Edits to a minibinder against a Methanothrix DUF4258 domain-containing protein

Target sequence: MSESPCPFSLQESLFGFKRSPFMPEELIRAMRSLILQGRIAFTDHARIRMFERCIESNAVIDLILKGEIIERYTESTPCPSALILGPIENHACHVVAALCRDRVKIITVYWPDEEEWLDSRKRRCK

Starting binder, 63 residues: PPEIEELLEELRQKPGPDTLADMISIVQRLDDVIESSGVSAAERARINERYGDRFEEALRRRR

In silico complex, binder last:
């Protein structure tokens, strides 16, 4: 039956309350807080792809401030990460970013392929 | 740097059913080691050439 709430006590079983510390709203809010403090870094891979795709750092910052998380990779280490969808110059763009304790690290930035993504949000089944 | 070589080899040895989270973790660790080791810009570019395309392919393919 249930697995969900750990069997802790009968009382906990009835009132089991669990909250994921990685809810999308909490994760994006933490990223935005660090970014507004200027705590952002770009990996070498991200910088290379941004150059190839003519994407500037300010556009990525703006995307995170306006965008939304569409996939979470909370098991990634050392820092949990997410795929964020938002606009760059009125086009949908994807940013993979990791939330580290002292900064946000941008892992990569790319334009989603319509053949792989529905409305830039959901991976298509093939 | 032996840590970089180990991470690049780990990425090479697990191309098949790797999850995106595993690949993202390896890239994070590579970036941390590169940042702390002070390698030249040319060496950093060569490191990216060894893994970047495979990483991008995995990110863009459906799961």
């Amino acid at each position: 039956m249930s697995e969900s709430p750990c069997p802790f006590s009968l009382q906990e079983s009835l009132f089991g309350f669990k909250r994921s510390p990685f809810m999308p709203e909490e994760l994006i809010r933490a990223m935005r807080s660090l970014i507004l403090q200027g705590r952002i870094a770009f990996t070498d891979h991200a910088r290379i792809r941004m150059f190839e795709r003519c994407i500037e750092s300010n556009a990525v910052i703006d995307l995170i401030l306006k965008g939304e998380i569409i996939e979470r990779y909370t098991e990634s280490t050392p820092c949990p990460s997410a795929l964020i969808l938002g606009p760059i110059e009125n086009h949908a763009c994807h940013v993979v970013a990791a939330l580290c304790r002292d900064r946000v690290k941008i892992i990569t930035v790319y334009w989603p392929d319509e053949e792989e993504w529905l409305d830039s949000r959901k991976r298509r089944c093939k | 740097p032996p840590e970089i070589e180990e991470l690049l080899e780990e990425l090479r040895q697990k191309p098949g059913p790797d999850t995106l989270a595993d690949m993202i973790s390896i890239v994070q660790r590579l970036d941390d080691v590169i940042e702390s080791s002070g390698v030249s810009a040319a060496e950093r570019a060569r490191i990216n050439e060894r893994y970047g395309d495979r990483f991008e392919e995995a990110l863009r393919r459906r799961r």

The site on the target, a DUF4258 domain-containing protein from Methanothrix, spans a helical face (D44, H45, I48, R49, R53), strands (including Y73, V96, I107, T108 and Y110) and a loop from E75 to C79. The binder meets it with its second and third helices. Nothing here is measured in the lab: every structure and every outcome is a computed prediction. Each step edits the best design so far, called the parent, and is compared with it.

Step 1 makes Q28->M in the binder's second helix and A45->V in its third. Q28 lies against target P78 and C79 and hydrogen-bonds to the C79 backbone, while A45 has no lasting contact. The pair is predicted to strengthen binding and becomes the parent. M28 gives up the hydrogen bond but also reaches target A98 and I107, and V45 grazes target I48. A flexible nonpolar chain plausibly suits this hydrophobic patch, though neither edit is tested alone.

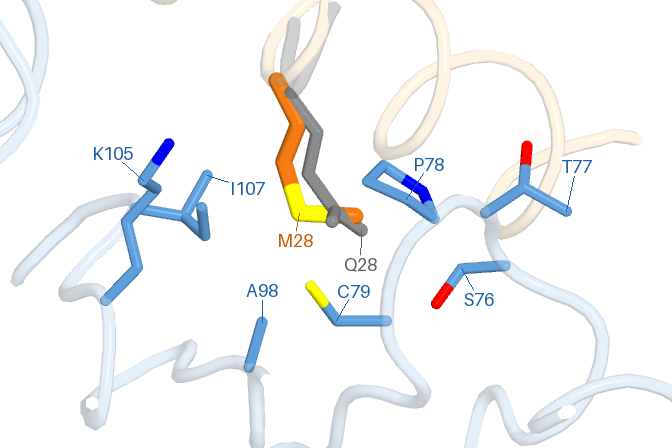
Binder Q28->M near target P78, C79, A98 and I107, with the old side chain gray, the new one orange and target residues blue. The close-ups each come from a single predicted structure, whose polar contacts are dashed; the text follows the consensus of the predictions, so the two can differ.

Step 2 combines S25->F and A58->I. Binder S25 rests on target T77 and hydrogen-bonds to its backbone, and A58 only brushes target R123. The result is a large predicted loss. F25 lies against target P78 instead, and I58 keeps no contact. Phenylalanine has no hydroxyl to offer the loop backbone, which may account for part of the loss.

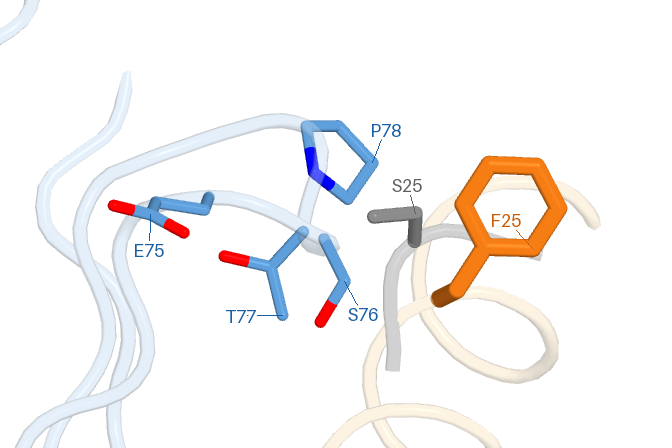
Binder S25->F beside target E75, S76, T77 and P78.

Step 3 tries I24->T and M28->K. Binder I24 touches target Y73, and M28 covers target P78, C79, A98 and I107. By the model, this variant is far less likely to bind. No reliable pose emerges, so new contacts cannot be read. A polar group and a charge probably both sit poorly on this largely nonpolar surface.

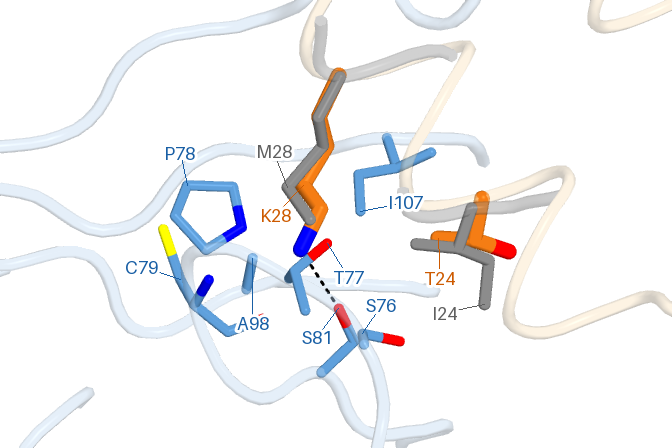
Binder M28->K and I24->T with the target's S76 to C79 loop, A98 and I107.

In step 4, L20->F replaces a leucine resting on target Y73, and D32->M replaces an aspartate paired with target K105. The design ranks far worse. F20 still meets Y73, while M32 trades the salt bridge for contact with target P78, and binder N48 loses its hydrogen bond to target H45. The lost polar contacts may matter, but the two edits cannot be separated.

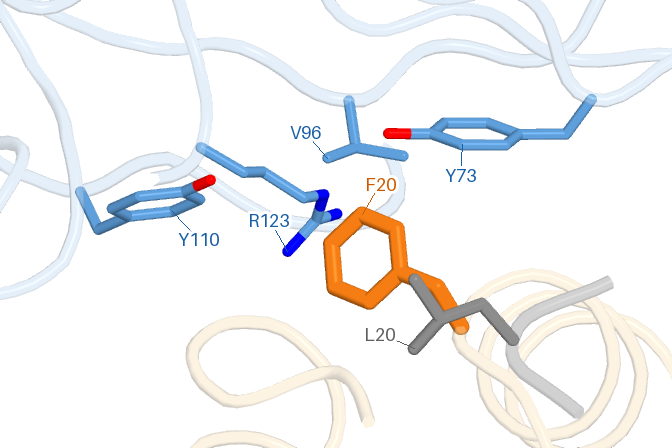
Binder L20->F near target Y73, V96 and Y110.

Step 5 edits the third helix with R44->F and F55->Y. Binder R44 forms a salt bridge with target D44, and F55 sits against target H45 and I107. Predicted binding weakens sharply, and the model cannot place the binder with confidence. Phenylalanine cannot pair with an aspartate, and the added tyrosine hydroxyl may be hard to bury.

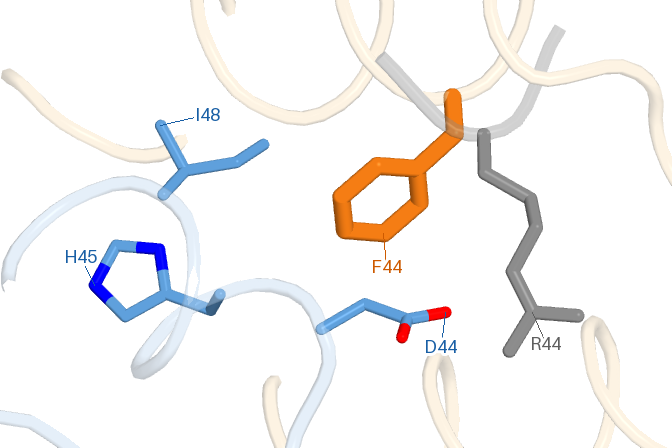
Binder R44->F near target D44, H45 and I48.

Step 6 pairs I24->S with R60->H. Binder I24 contacts target Y73, while R60 lies on target Y110, near the like charge of target R53. The variant underperforms in silico by a wide margin. S24 hydrogen-bonds to target S81 and touches I107, and H60 leaves the interface. The new hydrogen bond may be poor compensation for isoleucine's nonpolar bulk.

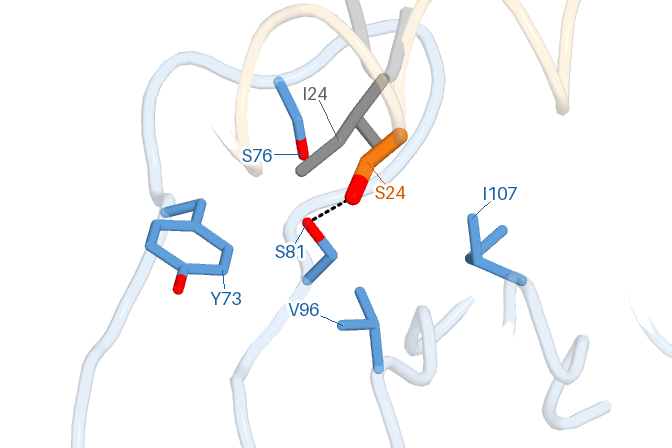
Binder I24->S among target Y73, S76, S81, V96 and I107.

Step 7 makes M28->Q and R61->E. Binder M28 spans the target patch from P78 to I107, and R61 touches target E116. The ranking is about the same, and the parent stays. Q28 regains its hydrogen bond to the target C79 backbone but loses A98 and I107, while E61 forms a backbone hydrogen bond with target R123. Glutamine thus seems workable here, which cautions against crediting methionine alone for step 1.

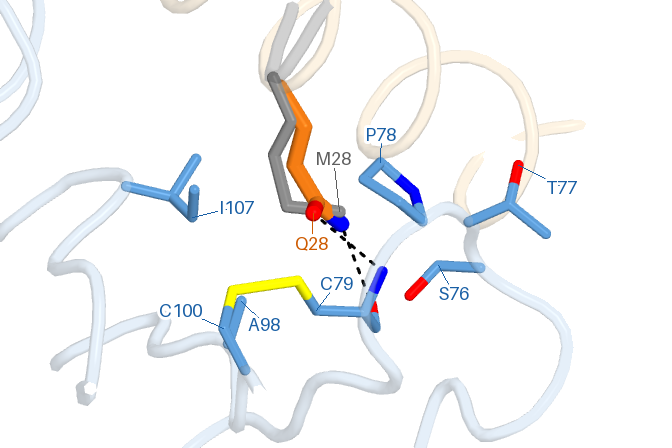
Binder M28->Q near target P78, C79, A98 and I107.

Step 8 replaces two aromatics with Y51->N and F55->S. Binder Y51 grazes target H45, and F55 lies against both H45 and I107. A large predicted loss follows, and the pose shifts. N51 hydrogen-bonds to target H45 and the R49 region, and S55 to target E52. Small polar side chains probably cannot replace the broad surface that the rings present.

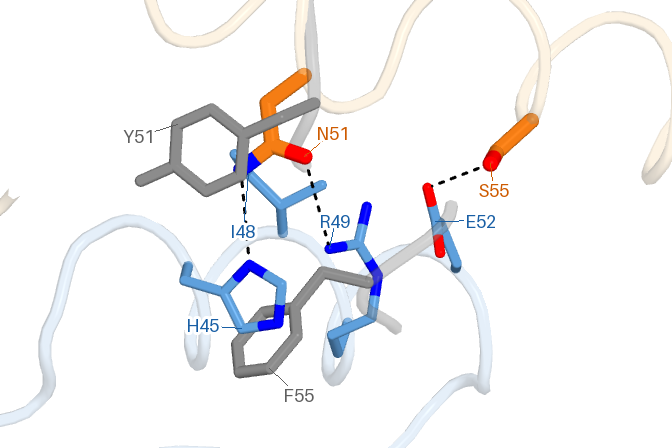
Binder Y51->N and F55->S near target H45, I48, R49 and E52, with the old binder laid onto the new pose.

Step 9 combines I24->T with G52->I. Binder I24 leans on target Y73, and the backbone of G52 hydrogen-bonds to target R49. The design ranks much worse. T24 touches target I107 instead, and I52 presses against R49. Binder D53 loses its salt bridge to R49 and binder E56 its hydrogen bond to target H45, so crowding at position 52 may add to the cost of a polar residue at 24.

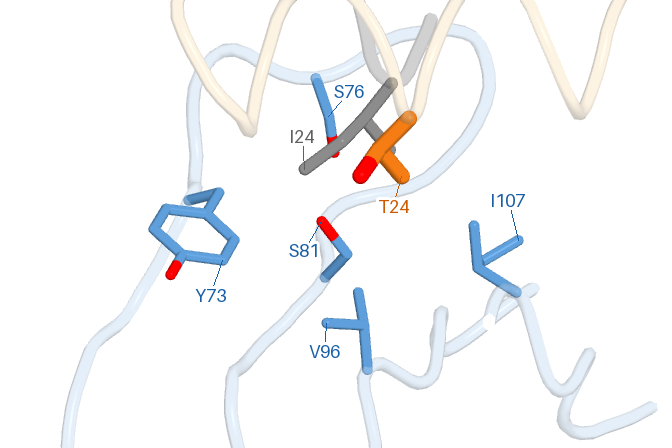
Binder I24->T among target Y73, S76, S81, V96 and I107.

Step 10 tries L20->F with E56->Q. Binder L20 touches target Y73, while E56 hydrogen-bonds to target H45 and T108 and pairs with target R53. The pair is predicted to weaken binding. F20 adds contact with target Y110, and Q56 abandons the glutamate's partners for Y110 and the W111 backbone. A neutral amide likely suits this basic region less well, although F20 appears in the step 4 loss too.

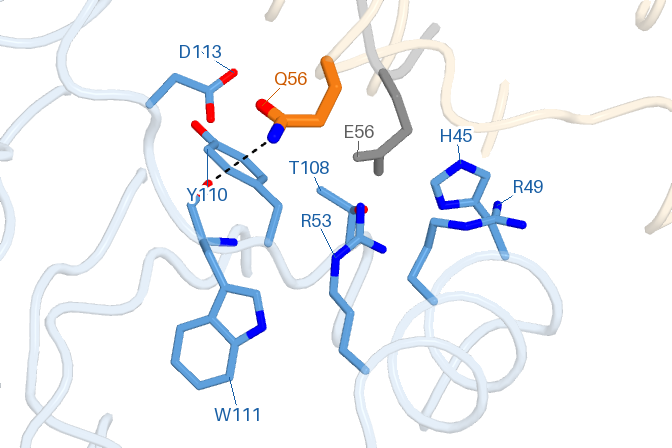
Binder E56->Q near target H45, R49, R53, T108, Y110 and W111.

Step 11 makes V33->A and I34->S in the second helix. Binder V33 has no regular target contact, and I34 only skims target D44. The variant outperforms the parent in silico and replaces it. A33 and S34 make no new contacts, but binder I24 now also meets target S76 and V96, and binder V27 meets target I107, while binder R60 moves away from target R53 and Y110. The smaller side chains may let the helix settle differently, an indirect effect that cannot be assigned to either edit.

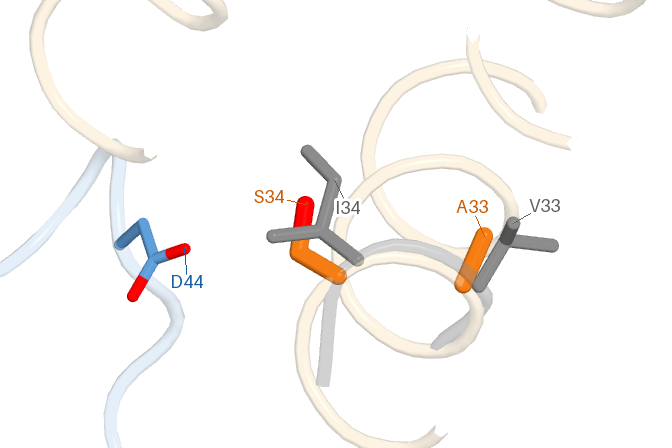
Binder I34->S and V33->A, shown with target D44.

Step 12 introduces N48->S and R50->Q. Binder N48 hydrogen-bonds to target H45 and rests on target I48, whereas R50 is clear of the target. This design is much less likely to bind, by the model. S48 only grazes target D44, H45 and I48, and Q50 remains out of contact. Serine is probably too short to keep the hydrogen bond.

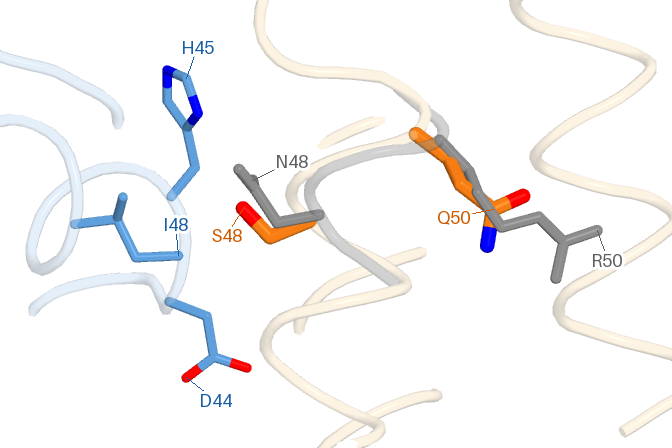
Binder N48->S and R50->Q, shown with target D44, H45 and I48.

Step 13 pairs N48->S, at the same contact with target H45 and I48, with L11->F, away from the target in the first helix. The outcome is a predicted loss. F11 makes no target contact and S48 again only slight ones, while binder E56 also loses its hydrogen bond to H45. Weaker anchoring of that histidine is a plausible cause.

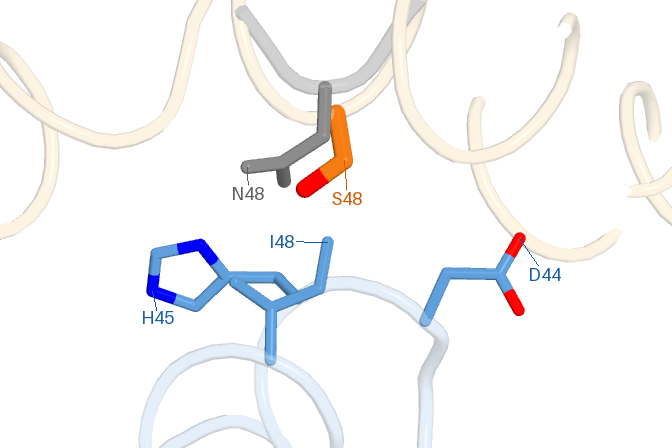
Binder N48->S beside target D44, H45 and I48.

Step 14 combines A41->P, at a third-helix position off the interface, with N48->S, again replacing the partner of target H45 and I48. The variant ranks far worse. P41 stays off the target, though proline may disturb the helix, and S48 once more lacks the hydrogen bond. Three losses with different companion edits point to the asparagine as the likely shared cause.

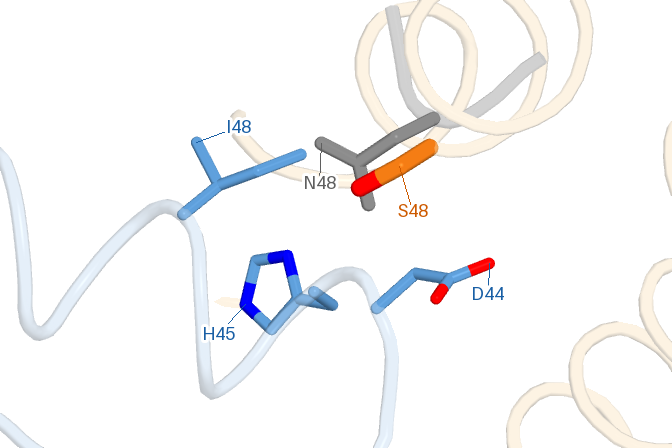
Binder N48->S with target D44, H45 and I48 drawn.

Step 15 makes V39->L in a binder loop and E49->A in the third helix, where neither old residue holds a target contact. The design underperforms in silico. The new residues stay off the target too, although binder V27 loses target I107 and binder F55 loses target T108. Direct contacts do not explain the result.

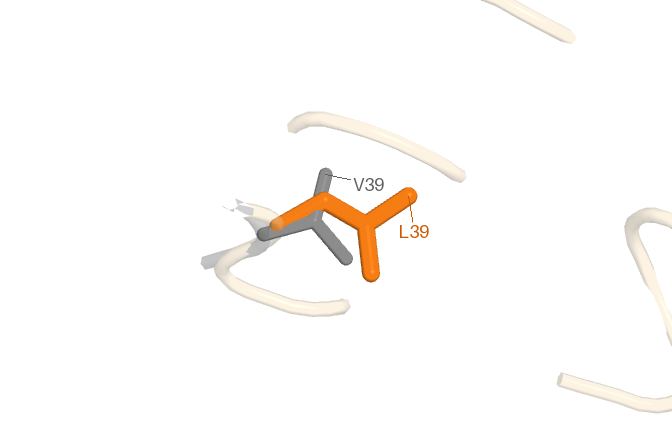
Binder V39->L, with no target residue close enough to be drawn.

Step 16 tries V45->T and D53->G. Binder V45 brushes target I48, and binder D53 forms a salt bridge with target R49. Predicted binding is essentially unchanged, and the parent is kept. T45 brushes I48 as before and G53 makes no contact, while binder N48 gains a hydrogen bond to R49. The salt bridge appears dispensable, perhaps because binder E56 also pairs with that arginine.

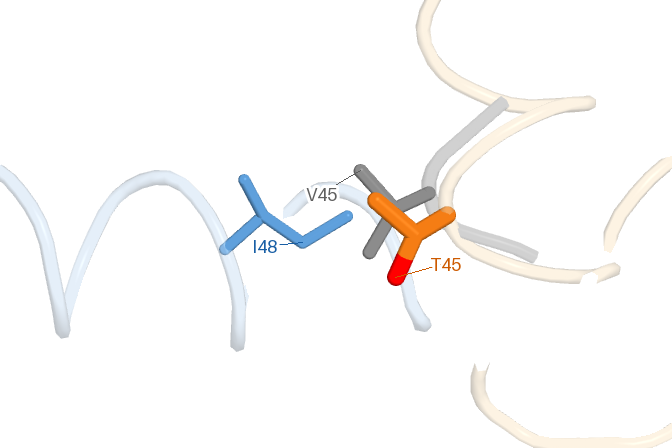
Binder V45->T beside target I48.

Step 17 makes the conservative edits S25->T and E56->D. Binder S25 hydrogen-bonds to the target T77 backbone, and E56 engages target H45, T108, R49 and R53. The model ranks the pair worse. T25 preserves serine's contacts, and D56 keeps its salt bridges and the hydrogen bond to H45 but no longer reaches T108. This suggests that length matters at position 56 as well as charge.

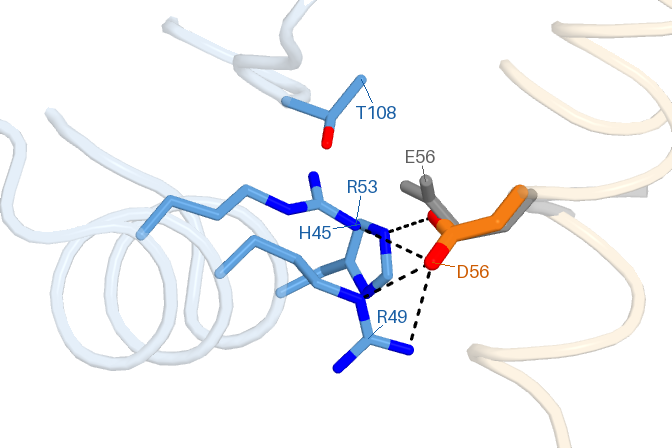
Binder E56->D near target H45, R49, R53 and T108.

Step 18 combines S34->L and R44->K. Binder S34 skims target D44, and binder R44 forms a salt bridge with it. The edits are predicted to weaken binding. L34 and K44 keep those contacts, but binder I24 loses target S76 and binder V27 loses target I107, both gained in step 11. Renewed bulk at position 34 may undo that seating, though the lysine could also contribute.

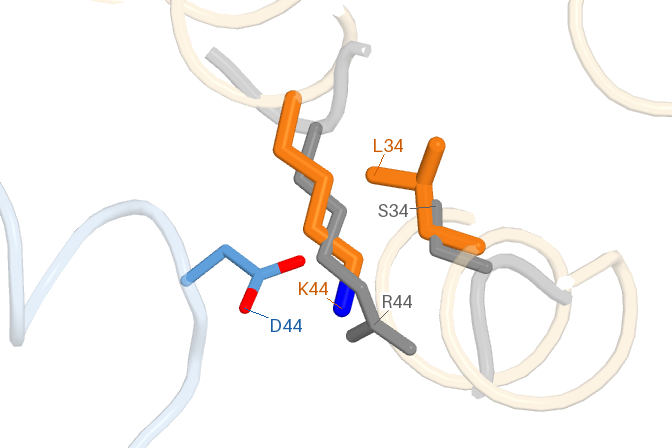
Binder R44->K and S34->L beside target D44.

The best design is the one from step 11, carrying Q28->M, V33->A, I34->S and A45->V. It ranks far better than the start, with a confidently predicted interface.

Final sequence: PPEIEELLEELRQKPGPDTLADMISIVMRLDDASESSGVSAAERVRINERYGDRFEEALRRRR

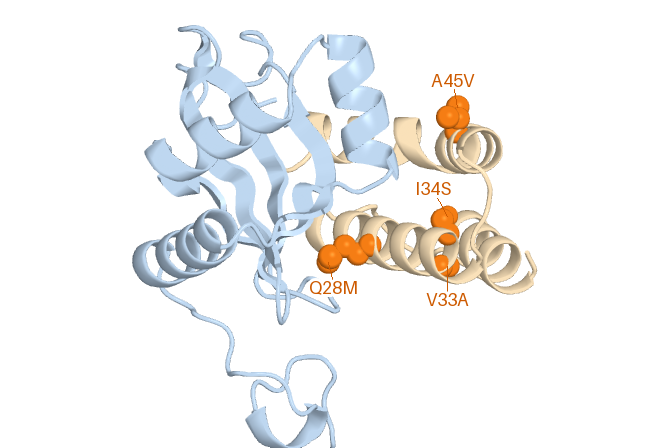
The whole final complex, with the target pale blue, the binder pale orange and side chains that differ from the start as orange spheres.

Because all edits come in pairs, the preferences of this target are inferences. Along the binder's second helix, the predictions favor nonpolar I24 and V27 against target Y73, V96 and I107, a small hydroxyl at 25 for the target T77 backbone, and methionine or glutamine at 28 over target P78 and C79. They also favor keeping L20, the acidic D32 opposite target K105, and small residues at 33 and 34.

Along the third helix, they favor R44 opposite target D44, and N48, Y51 and F55 around target H45, with room left at G52. Position 56 appears to need a full-length glutamate to join target H45, T108, R49 and R53, whereas binder D53 seems optional. The predictions argue against polar residues at 24, lysine at 28, phenylalanine at 20, 25 or 44, serine at 48, loss of the aromatic rings at 51 and 55, and a shortened or neutral side chain at 56.